# Fitting a minibinder to a helical surface of serine acetyltransferase

This site on serine acetyltransferase from Micrococcales poses a problem of mixed chemistry. Leucine, valine and methionine side chains sit among lysine, arginine and glutamate on a mostly helical stretch near the N-terminus. Covering nonpolar surface is generally favorable, but taking water away from a neighboring charge carries a cost. The 94-residue minibinder considered here has to deal with both at once.

All structures and binding effects below are computed predictions, and none has been measured.

Target sequence: MGVVEKMVELRRVRLVREALLLMGVEVHAHTTIGPGLVLHHRGNGVVITPATRIGSSVAIYQQVTIGRSGVGMTDEELGFDGIEIGDHAVLCAGAKILGGRGTLRVGTGTIVAANAVLTRSTGDWEVWAGVPAVKVSDRKRTQTALS

Starting binder: SPDDDDPNSPAAIALRAVLREAGKLFKRLGTFDDDDREMFKMIFAAALRYGVSRRSFARYFRAFYEDALADGGMPEPVKRGLAEVLAEAEAAAN

A model of the two together, with the target as the first chain:
Amino acid sequence: MGVVEKMVELRRVRLVREALLLMGVEVHAHTTIGPGLVLHHRGNGVVITPATRIGSSVAIYQQVTIGRSGVGMTDEELGFDGIEIGDHAVLCAGAKILGGRGTLRVGTGTIVAANAVLTRSTGDWEVWAGVPAVKVSDRKRTQTALS
Amino acid sequence: SPDDDDPNSPAAIALRAVLREAGKLFKRLGTFDDDDREMFKMIFAAALRYGVSRRSFARYFRAFYEDALADGGMPEPVKRGLAEVLAEAEAAAN
């Protein structure tokens, strides 16, 4: 567990959130984050909107934005309910996860490729790429987990 | 002295809360390495930016360290690491 991941566990304390901001990491006090979060490159440039639920063993690379669309709209006007990041998901460098109406879900084990702009929910164990992001392949699960 | 700041400032209160929560974290983790020292340096830098003097930081950290020594369940590697951070904080306050 690296320094930034430890600080994120302390995010309920304002001084910690201010220290994270000096490091280029924006996270909110009450964002739900499961165990085993990995922030590659100390999460440099990572922004996570408060209406996010992050599962277990998620990996996030630098410059990832977990946010919403609808500039100038309230959550109610947009119909935004939040963003869910499934267990074992990988958000690659510069990926933008942009919620709109309802809940945007990145599925369990799904990879969102570098610089992808995701605006639709995924399935589980998939690979999504591009602008706008589309499914480009399946991601294989580890066979040892089936024993 | 002109280096003594308000112990009830929002920053001083927040710093003591951070140290208390960090104590719970490190008791659970049971290890202390160079990345953990870096974390306290970043907390120190933020505390200074928000008006907690070097002297006050060292004083709050010493109180936290003494509580960690009194805690019968605090792992030895954590106590040693906190002692090193305390020594650096006190040196910076001189």
């Amino acid at each position: 567990m690296g320094v930034v991941e430890k600080m994120v566990e302390l995010r309920r304390v304002r001084l910690v959130r201010e220290a994270l901001l000096l490091m280029g990491v924006e996270v909110h006090a009450h964002t739900t984050i499961g165990p085993g979060l990995v922030l590659h490159h100390r999460g440099n440039g990572v922004v996570i909107t408060p209406a996010t639920r992050i599962g277990s063993s998620v990996a996030i690379y630098q410059q990832v934005t977990i946010g919403r669309s609808g500039v100038g709209m309230t959550d109610e006007e947009l119909g935004f309910d939040g963003i869910e990041i499934g267990d074992h998901a990988v958000l690659c460098a510069g990926a933008k996860i942009l919620g709109g109406r309802g809940t945007l879900r990145v599925g369990t084990g799904t990879i969102v490729a570098a610089n992808a702009v995701l605006t639709r929910s995924t399935g589980d164990w998939e690979v999504w790429a591009g602008v706008p992001a589309v499914k480009v392949s399946d991601r294989k699960r580890t066979q040892t987990a089936l024993s | 002295s002109p280096d003594d700041d308000d112990p009830n400032s929002p920053a001083a209160i927040a710093l003591r809360a951070v140290l208390r929560e960090a104590g719970k974290l490190f008791k659970r983790l049971g290890t202390f390495d160079d990345d953990d020292r870096e974390m306290f340096k970043m907390i120190f830098a933020a505390a200074l930016r928000y008006g907690v003097s070097r002297r006050s930081f060292a004083r709050y950290f010493r109180a936290f360290y003494e509580d960690a020594l009194a805690d019968g369940g605090m792992p030895e590697p954590v106590k040693r690491g906190l002692a090193e951070v305390l020594a650096e904080a006190e040196a910076a306050a001189n």

Each step mutates the reference, meaning the best binder so far. Mutations always refer to binder residues.

## 1. Ala47→Leu

Ala47→Leu, in helix 2, ranks lower than the starting design. Leucine adds nonpolar bulk, but neither version can be placed reliably on the target, so there are no contacts to explain the difference. The start remains the reference.

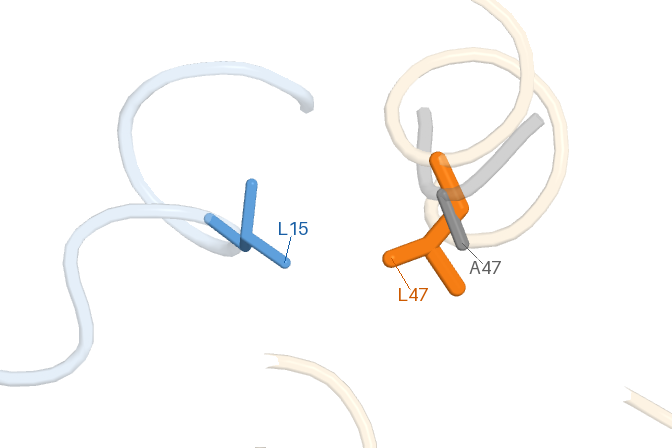
Ala47→Leu near target Leu15, with the old side chain in gray, the new one in orange and the target in blue. Dashes in these pictures mark polar contacts in a single prediction; the discussion ignores those that don't recur across predictions.

## 2. Ala14→Phe and Leu25→His

With Ala14→Phe and Leu25→His in helix 1, the modelled interaction gets weaker. One mutation adds a large aromatic ring, and the other makes a nonpolar position more polar. The binder's placement is still uncertain, and the two effects cannot be separated. Neither mutation is kept.

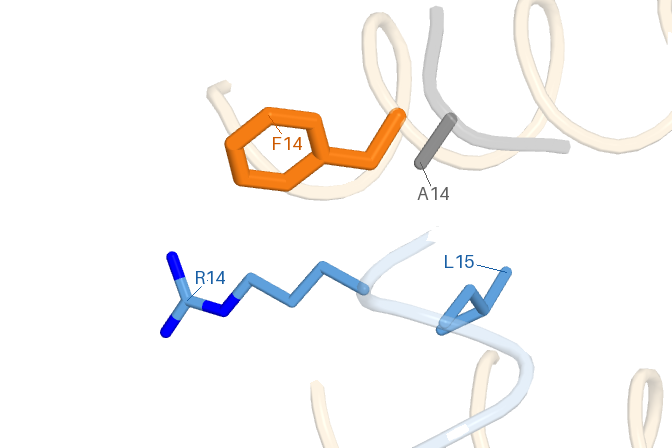
Ala14→Phe with target Arg14 and Leu15.

## 3. Val18→Ala

Val18→Ala, in helix 1, ranks far higher and becomes the reference. The binder now has a well-defined position, in which Ala18 lightly brushes target Val13, Leu15 and Val16.

Such light contact is unlikely to supply much attraction itself. A more plausible inference is that valine's branched side chain obstructs this nonpolar patch, while a single methyl group lets the helix settle against it. Alanine also favors helix formation more than valine does, which may contribute.

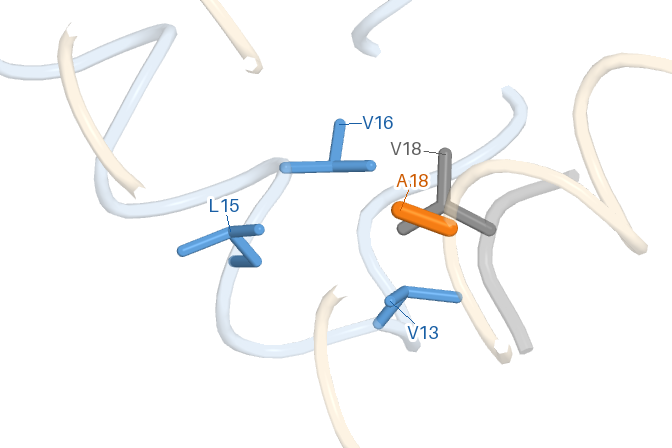
Val18→Ala with target Val13, Leu15 and Val16.

## 4. Leu25→Arg

The modelled interaction gets weaker with Leu25→Arg in helix 1, so leucine stays. Leu25 rests against target Lys6 and Leu10. Arginine still meets Lys6 and forms a salt bridge with target Glu9, but it gives up Leu10 and brings a positive charge close to the lysine.

Elsewhere, binder Asp33 gains a salt bridge to target Lys6, while binder Asp35 loses one to target Arg42. The new charge pairs apparently fail to repay the lost packing and added repulsion.

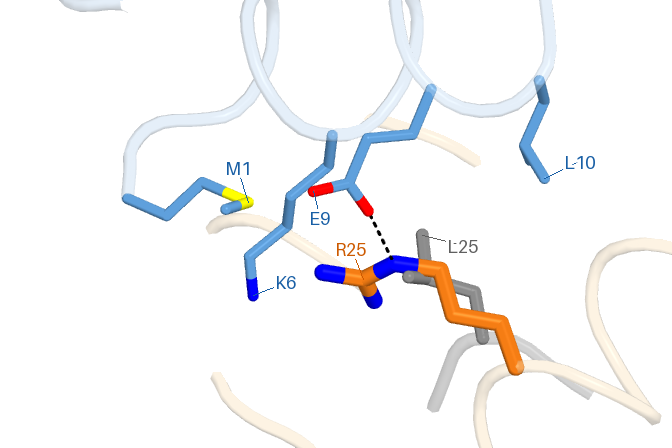
Leu25→Arg among target Met1, Lys6, Glu9 and Leu10.

## 5. Ala46→Leu

Ala46→Leu, in helix 2, ranks far lower and is dropped. Alanine already fits against target Leu15, Glu18 and Ala19. Leucine keeps those neighbors and also reaches target Leu22, which looks like a gain in isolation.

However, binder Met42 loses that same Leu22, and binder Glu38 loses its salt bridge to target Arg42. The larger side chain probably crowds a snug spot and displaces other parts of the helix.

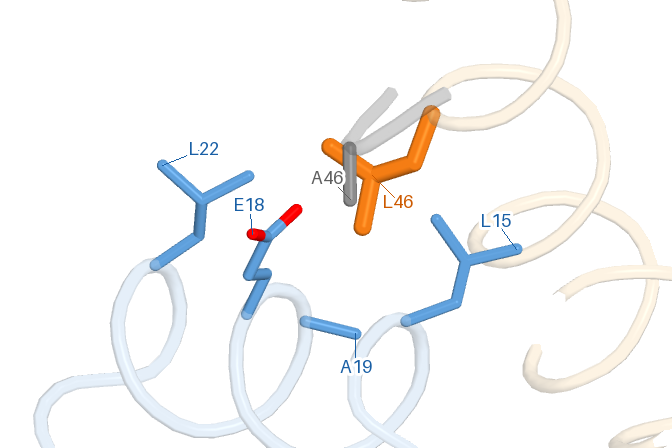
Ala46→Leu with target Leu15, Glu18, Ala19 and Leu22.

## 6. Met42→Leu

Met42→Leu, also in helix 2, makes the modelled interaction far weaker, and the reference stands. Methionine lies against target Leu22 and Met23, whereas leucine contacts target Met7 and Met23. Binder Met39 also shifts from target Lys6 to Leu10.

Both side chains are hydrophobic and similar in size, so shape is the likely issue. Leucine is shorter and forked, and may fit poorly where methionine can extend.

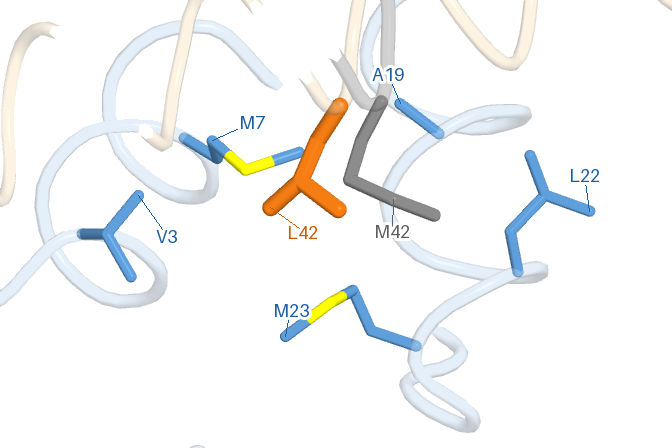
Met42→Leu amid target Val3, Met7, Ala19, Leu22 and Met23.

## 7. Ala45→Ile

The design ranks higher with Ala45→Ile in helix 2, and this mutation joins Ala18 in the reference. Alanine only grazes target Leu22, while isoleucine sits firmly against it. Binder Met39 again trades target Lys6 for Leu10.

That shift also accompanies the loss in step 6, so the added nonpolar contact with Leu22 is the better explanation. Position 45 seems to have spare room that its neighbor at 46 lacks.

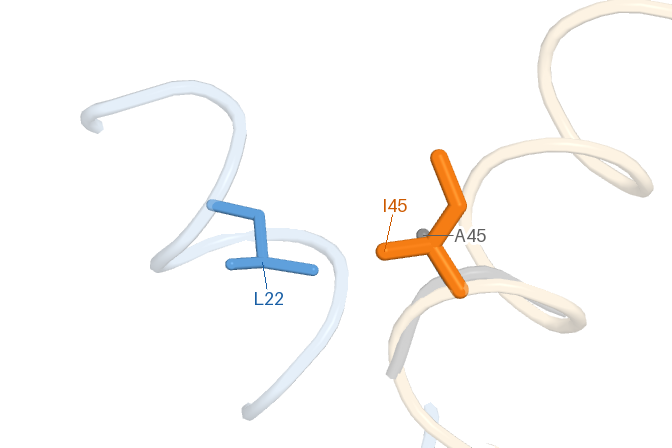
Ala45→Ile beside target Leu22.

## 8. Leu25→Val

Leu25→Val ranks far lower than the new reference and is discarded. Where leucine makes solid contact with target Lys6 and Leu10, valine only skims target Glu9 and Leu10. It is still nonpolar but one carbon shorter, and probably cannot span the gap from helix 1. Its poorer helix preference may add to the cost.

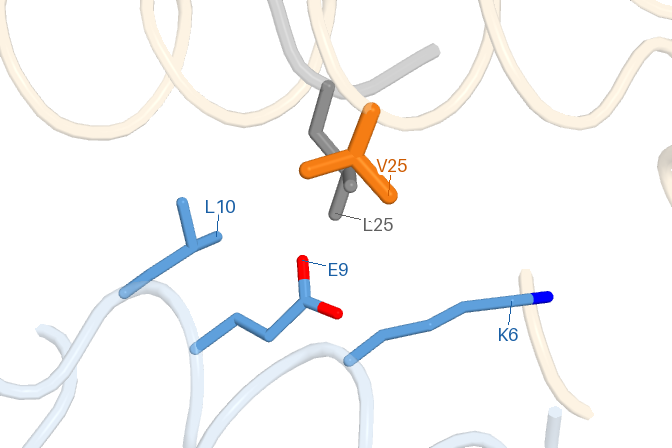
Leu25→Val with target Lys6, Glu9 and Leu10.

## 9. Leu25→Glu and Met42→Glu

Together, Leu25→Glu and Met42→Glu leave the modelled interaction far weaker, and neither is retained. Glu25 gives up leucine's packing against target Lys6 and Leu10 and puts a negative charge near target Glu9. Glu42 contacts target Met7 and Met23, which offer a carboxylate no charged partner.

Salt bridges from binder Arg28 to target Glu9 and from binder Asp35 to target Arg42 also disappear. Repulsion and charge burial are both plausible penalties, though their shares are unknown.

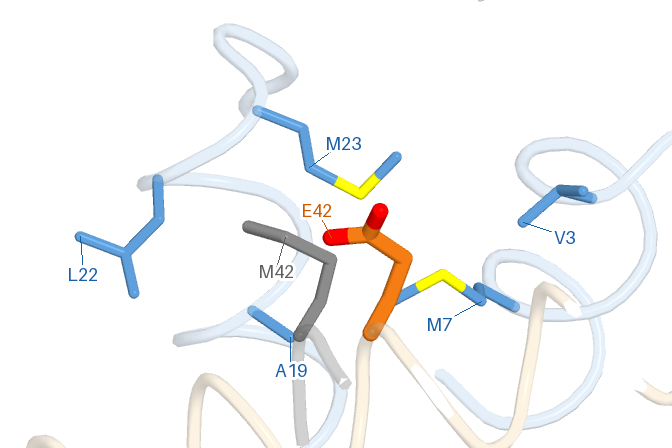
Met42→Glu with target Val3, Met7, Ala19, Leu22 and Met23.

## 10. Glu38→Tyr and Ala46→Leu

The helix 2 pair Glu38→Tyr and Ala46→Leu ranks far lower, leaving the reference unchanged. Tyrosine forfeits the salt bridge to target Arg42 and finds no lasting contact in its place. Leu46 again reaches target Leu22, while binder Ile45 and Arg49 both lose it.

Ala46→Leu causes a large drop by itself in step 5, so this result says little about the value of Glu38.

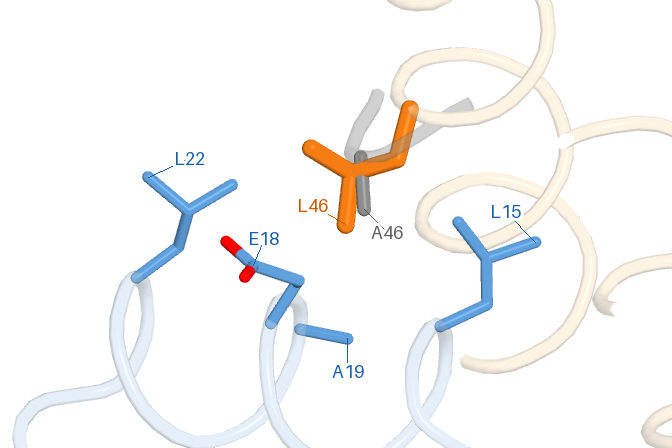
Ala46→Leu surrounded by target Leu15, Glu18, Ala19 and Leu22.

## 11. Ala22→Gly and Arg49→Lys

Combining Ala22→Gly in helix 1 with Arg49→Lys in helix 2 weakens the modelled interaction, so both are set aside. Binder position 22 has only marginal contact with target Leu10 either way. Lysine preserves the charge at 49 but loosens arginine's contact with target Leu22.

Charged residues have packing surfaces too, and that loss may matter. Glycine could also destabilize its helix, and this pair cannot distinguish the two explanations.

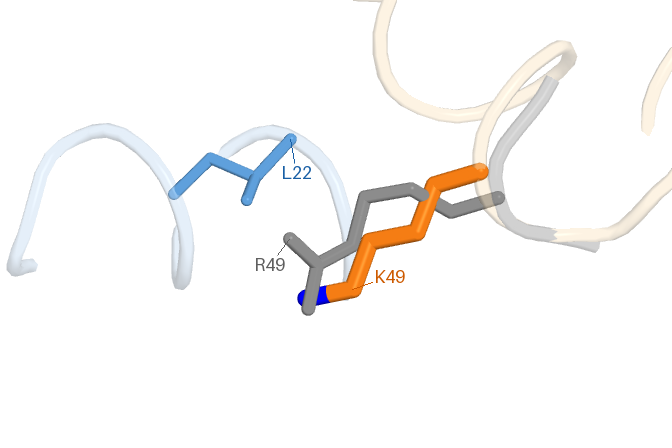
Arg49→Lys next to target Leu22.

## 12. Ala46→Met

Ala46→Met ranks far lower, and alanine is retained. Methionine contacts the same target residues, Leu15, Glu18 and Ala19, but binder Ile45 and Arg49 come away from target Leu22.

A flexible side chain thus fares much like the branched leucine. This points to volume as the problem: extra bulk here probably props helix 2 away from the target.

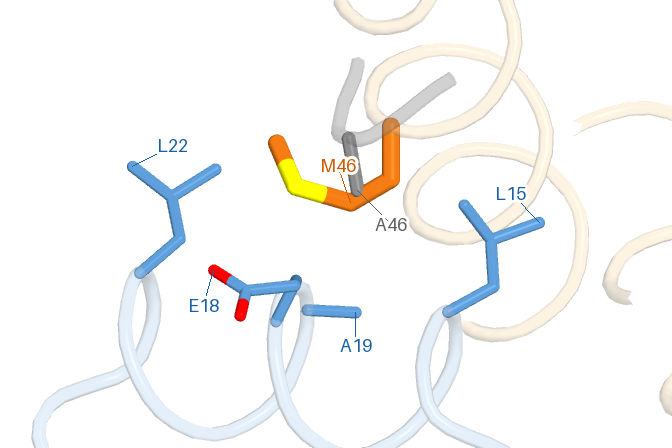
Ala46→Met with target Leu15, Glu18, Ala19 and Leu22.

## 13. Met42→Phe

Met42→Phe leaves the ranking essentially unchanged, so the reference keeps methionine. The ring preserves contact with target Leu22 and Met23, although binder Met39 loses target Leu10.

Compared with leucine in step 6, this suggests that position 42 accepts quite different nonpolar side chains as long as they have enough reach.

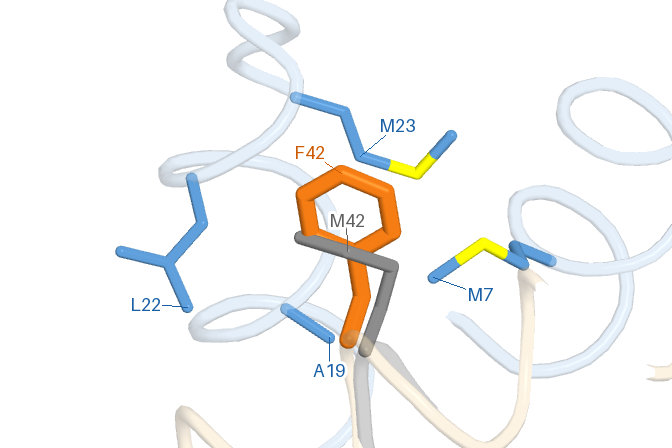
Met42→Phe among target Met7, Ala19, Leu22 and Met23.

## 14. Ala14→Leu and Ala18→Leu

The modelled interaction gets far weaker with Ala14→Leu and Ala18→Leu, and neither goes forward. In the reference, Ala14 lies at the edge of target Val13 and Leu15, and Ala18 nestles against that leucine. The double mutant no longer has a dependable placement.

Crowding at 18 would agree with the benefit of shrinking it in step 3, but a contribution from Leu14 cannot be excluded.

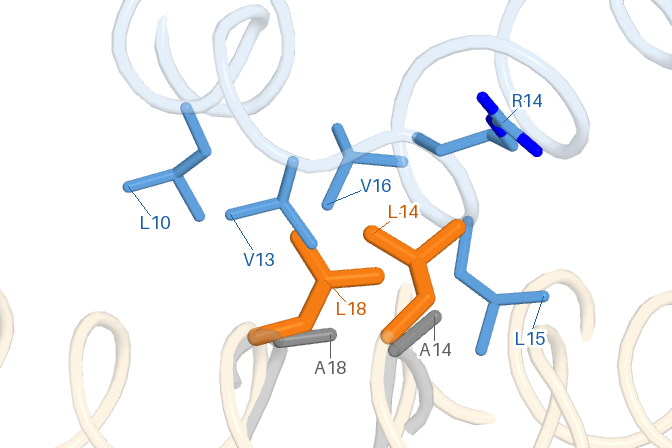
Ala18→Leu and Ala14→Leu, overlaid on the earlier design's pose, with target Leu10, Val13, Arg14, Leu15 and Val16.

## 15. Asp35→Ser and Tyr50→Met

With Asp35→Ser and Tyr50→Met in helix 2, the design ranks about level, and the reference holds. Serine loses aspartate's salt bridge to target Arg42 and only brushes target Val3 and Lys6. Methionine keeps tyrosine's packing against target Arg14 and Leu15, but loses both the packing and the hydrogen bond with target Glu18.

Meanwhile, binder Ala14 and Ile43 gain contact with target Leu15. Either these gains offset the losses, or the lost polar contacts contribute little overall.

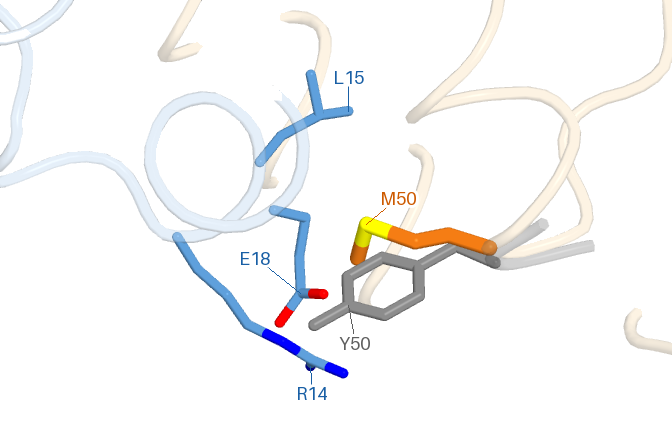
Tyr50→Met with target Arg14, Leu15 and Glu18.

## 16. Ala14→Glu and Asp36→Ser

Ala14→Glu in helix 1 and Asp36→Ser in helix 2 together rank higher, and both enter the reference. In place of alanine's faint contact with target Val13 and Leu15, Glu14 lies along target Arg14 and forms a salt bridge with it. Ser36 gives up aspartate's salt bridge to target Lys6 and only just reaches that residue.

Packing shifts elsewhere too: binder Ala17 replaces Glu21 against target Val13, and binder Leu29 moves from target Lys6 to Met1. The new charge pair is an attractive explanation, but neither mutation is tested alone, so the credit belongs to the combination.

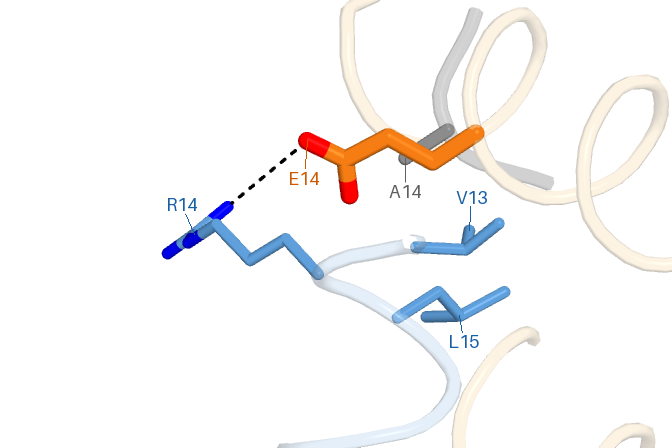
Ala14→Glu with target Val13, Arg14 and Leu15.

## The final design and what this target wants

The best design overall carries Ala14→Glu, Val18→Ala, Asp36→Ser and Ala45→Ile. It ranks far higher than the start and has a confidently predicted interface.

Final binder: SPDDDDPNSPAAIELRAALREAGKLFKRLGTFDDDSREMFKMIFIAALRYGVSRRSFARYFRAFYEDALADGGMPEPVKRGLAEVLAEAEAAAN

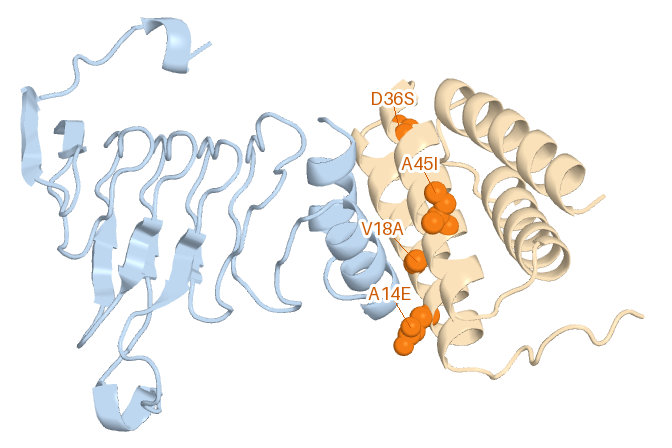
The final complex, with the target in pale blue, the binder in pale orange and side chains that differ from the start as orange spheres.

The predictions favor a nonpolar center with sufficient reach. Binder Leu25 covers target Lys6, Glu9 and Leu10, supported by binder Met39 against target Lys6, Met7 and Leu10. Position 42, beside target Met7 and Met23 in the final model, suits methionine or phenylalanine. Isoleucine is preferred to alanine at 45, although its contact with target Leu22 is not among the final model's main ones, where binder Arg49 covers that residue.

Where the binder's helices approach target Leu15, the predictions favor small side chains, with alanine at both 18 and 46.

Around this center, the favored design matches charges. Binder Glu14, Arg28, Asp33 and Glu38 pair with target Arg14, Glu9, Lys6 and Arg42, respectively, and binder Tyr50 hydrogen-bonds to target Glu18. No step isolates the worth of any one of these contacts.

For stronger predicted binding, avoid extra bulk at 18 or 46, a shortened or charged side chain at 25, and leucine or, less certainly, glutamate at 42. Judge any new contact together with what its neighbors lose.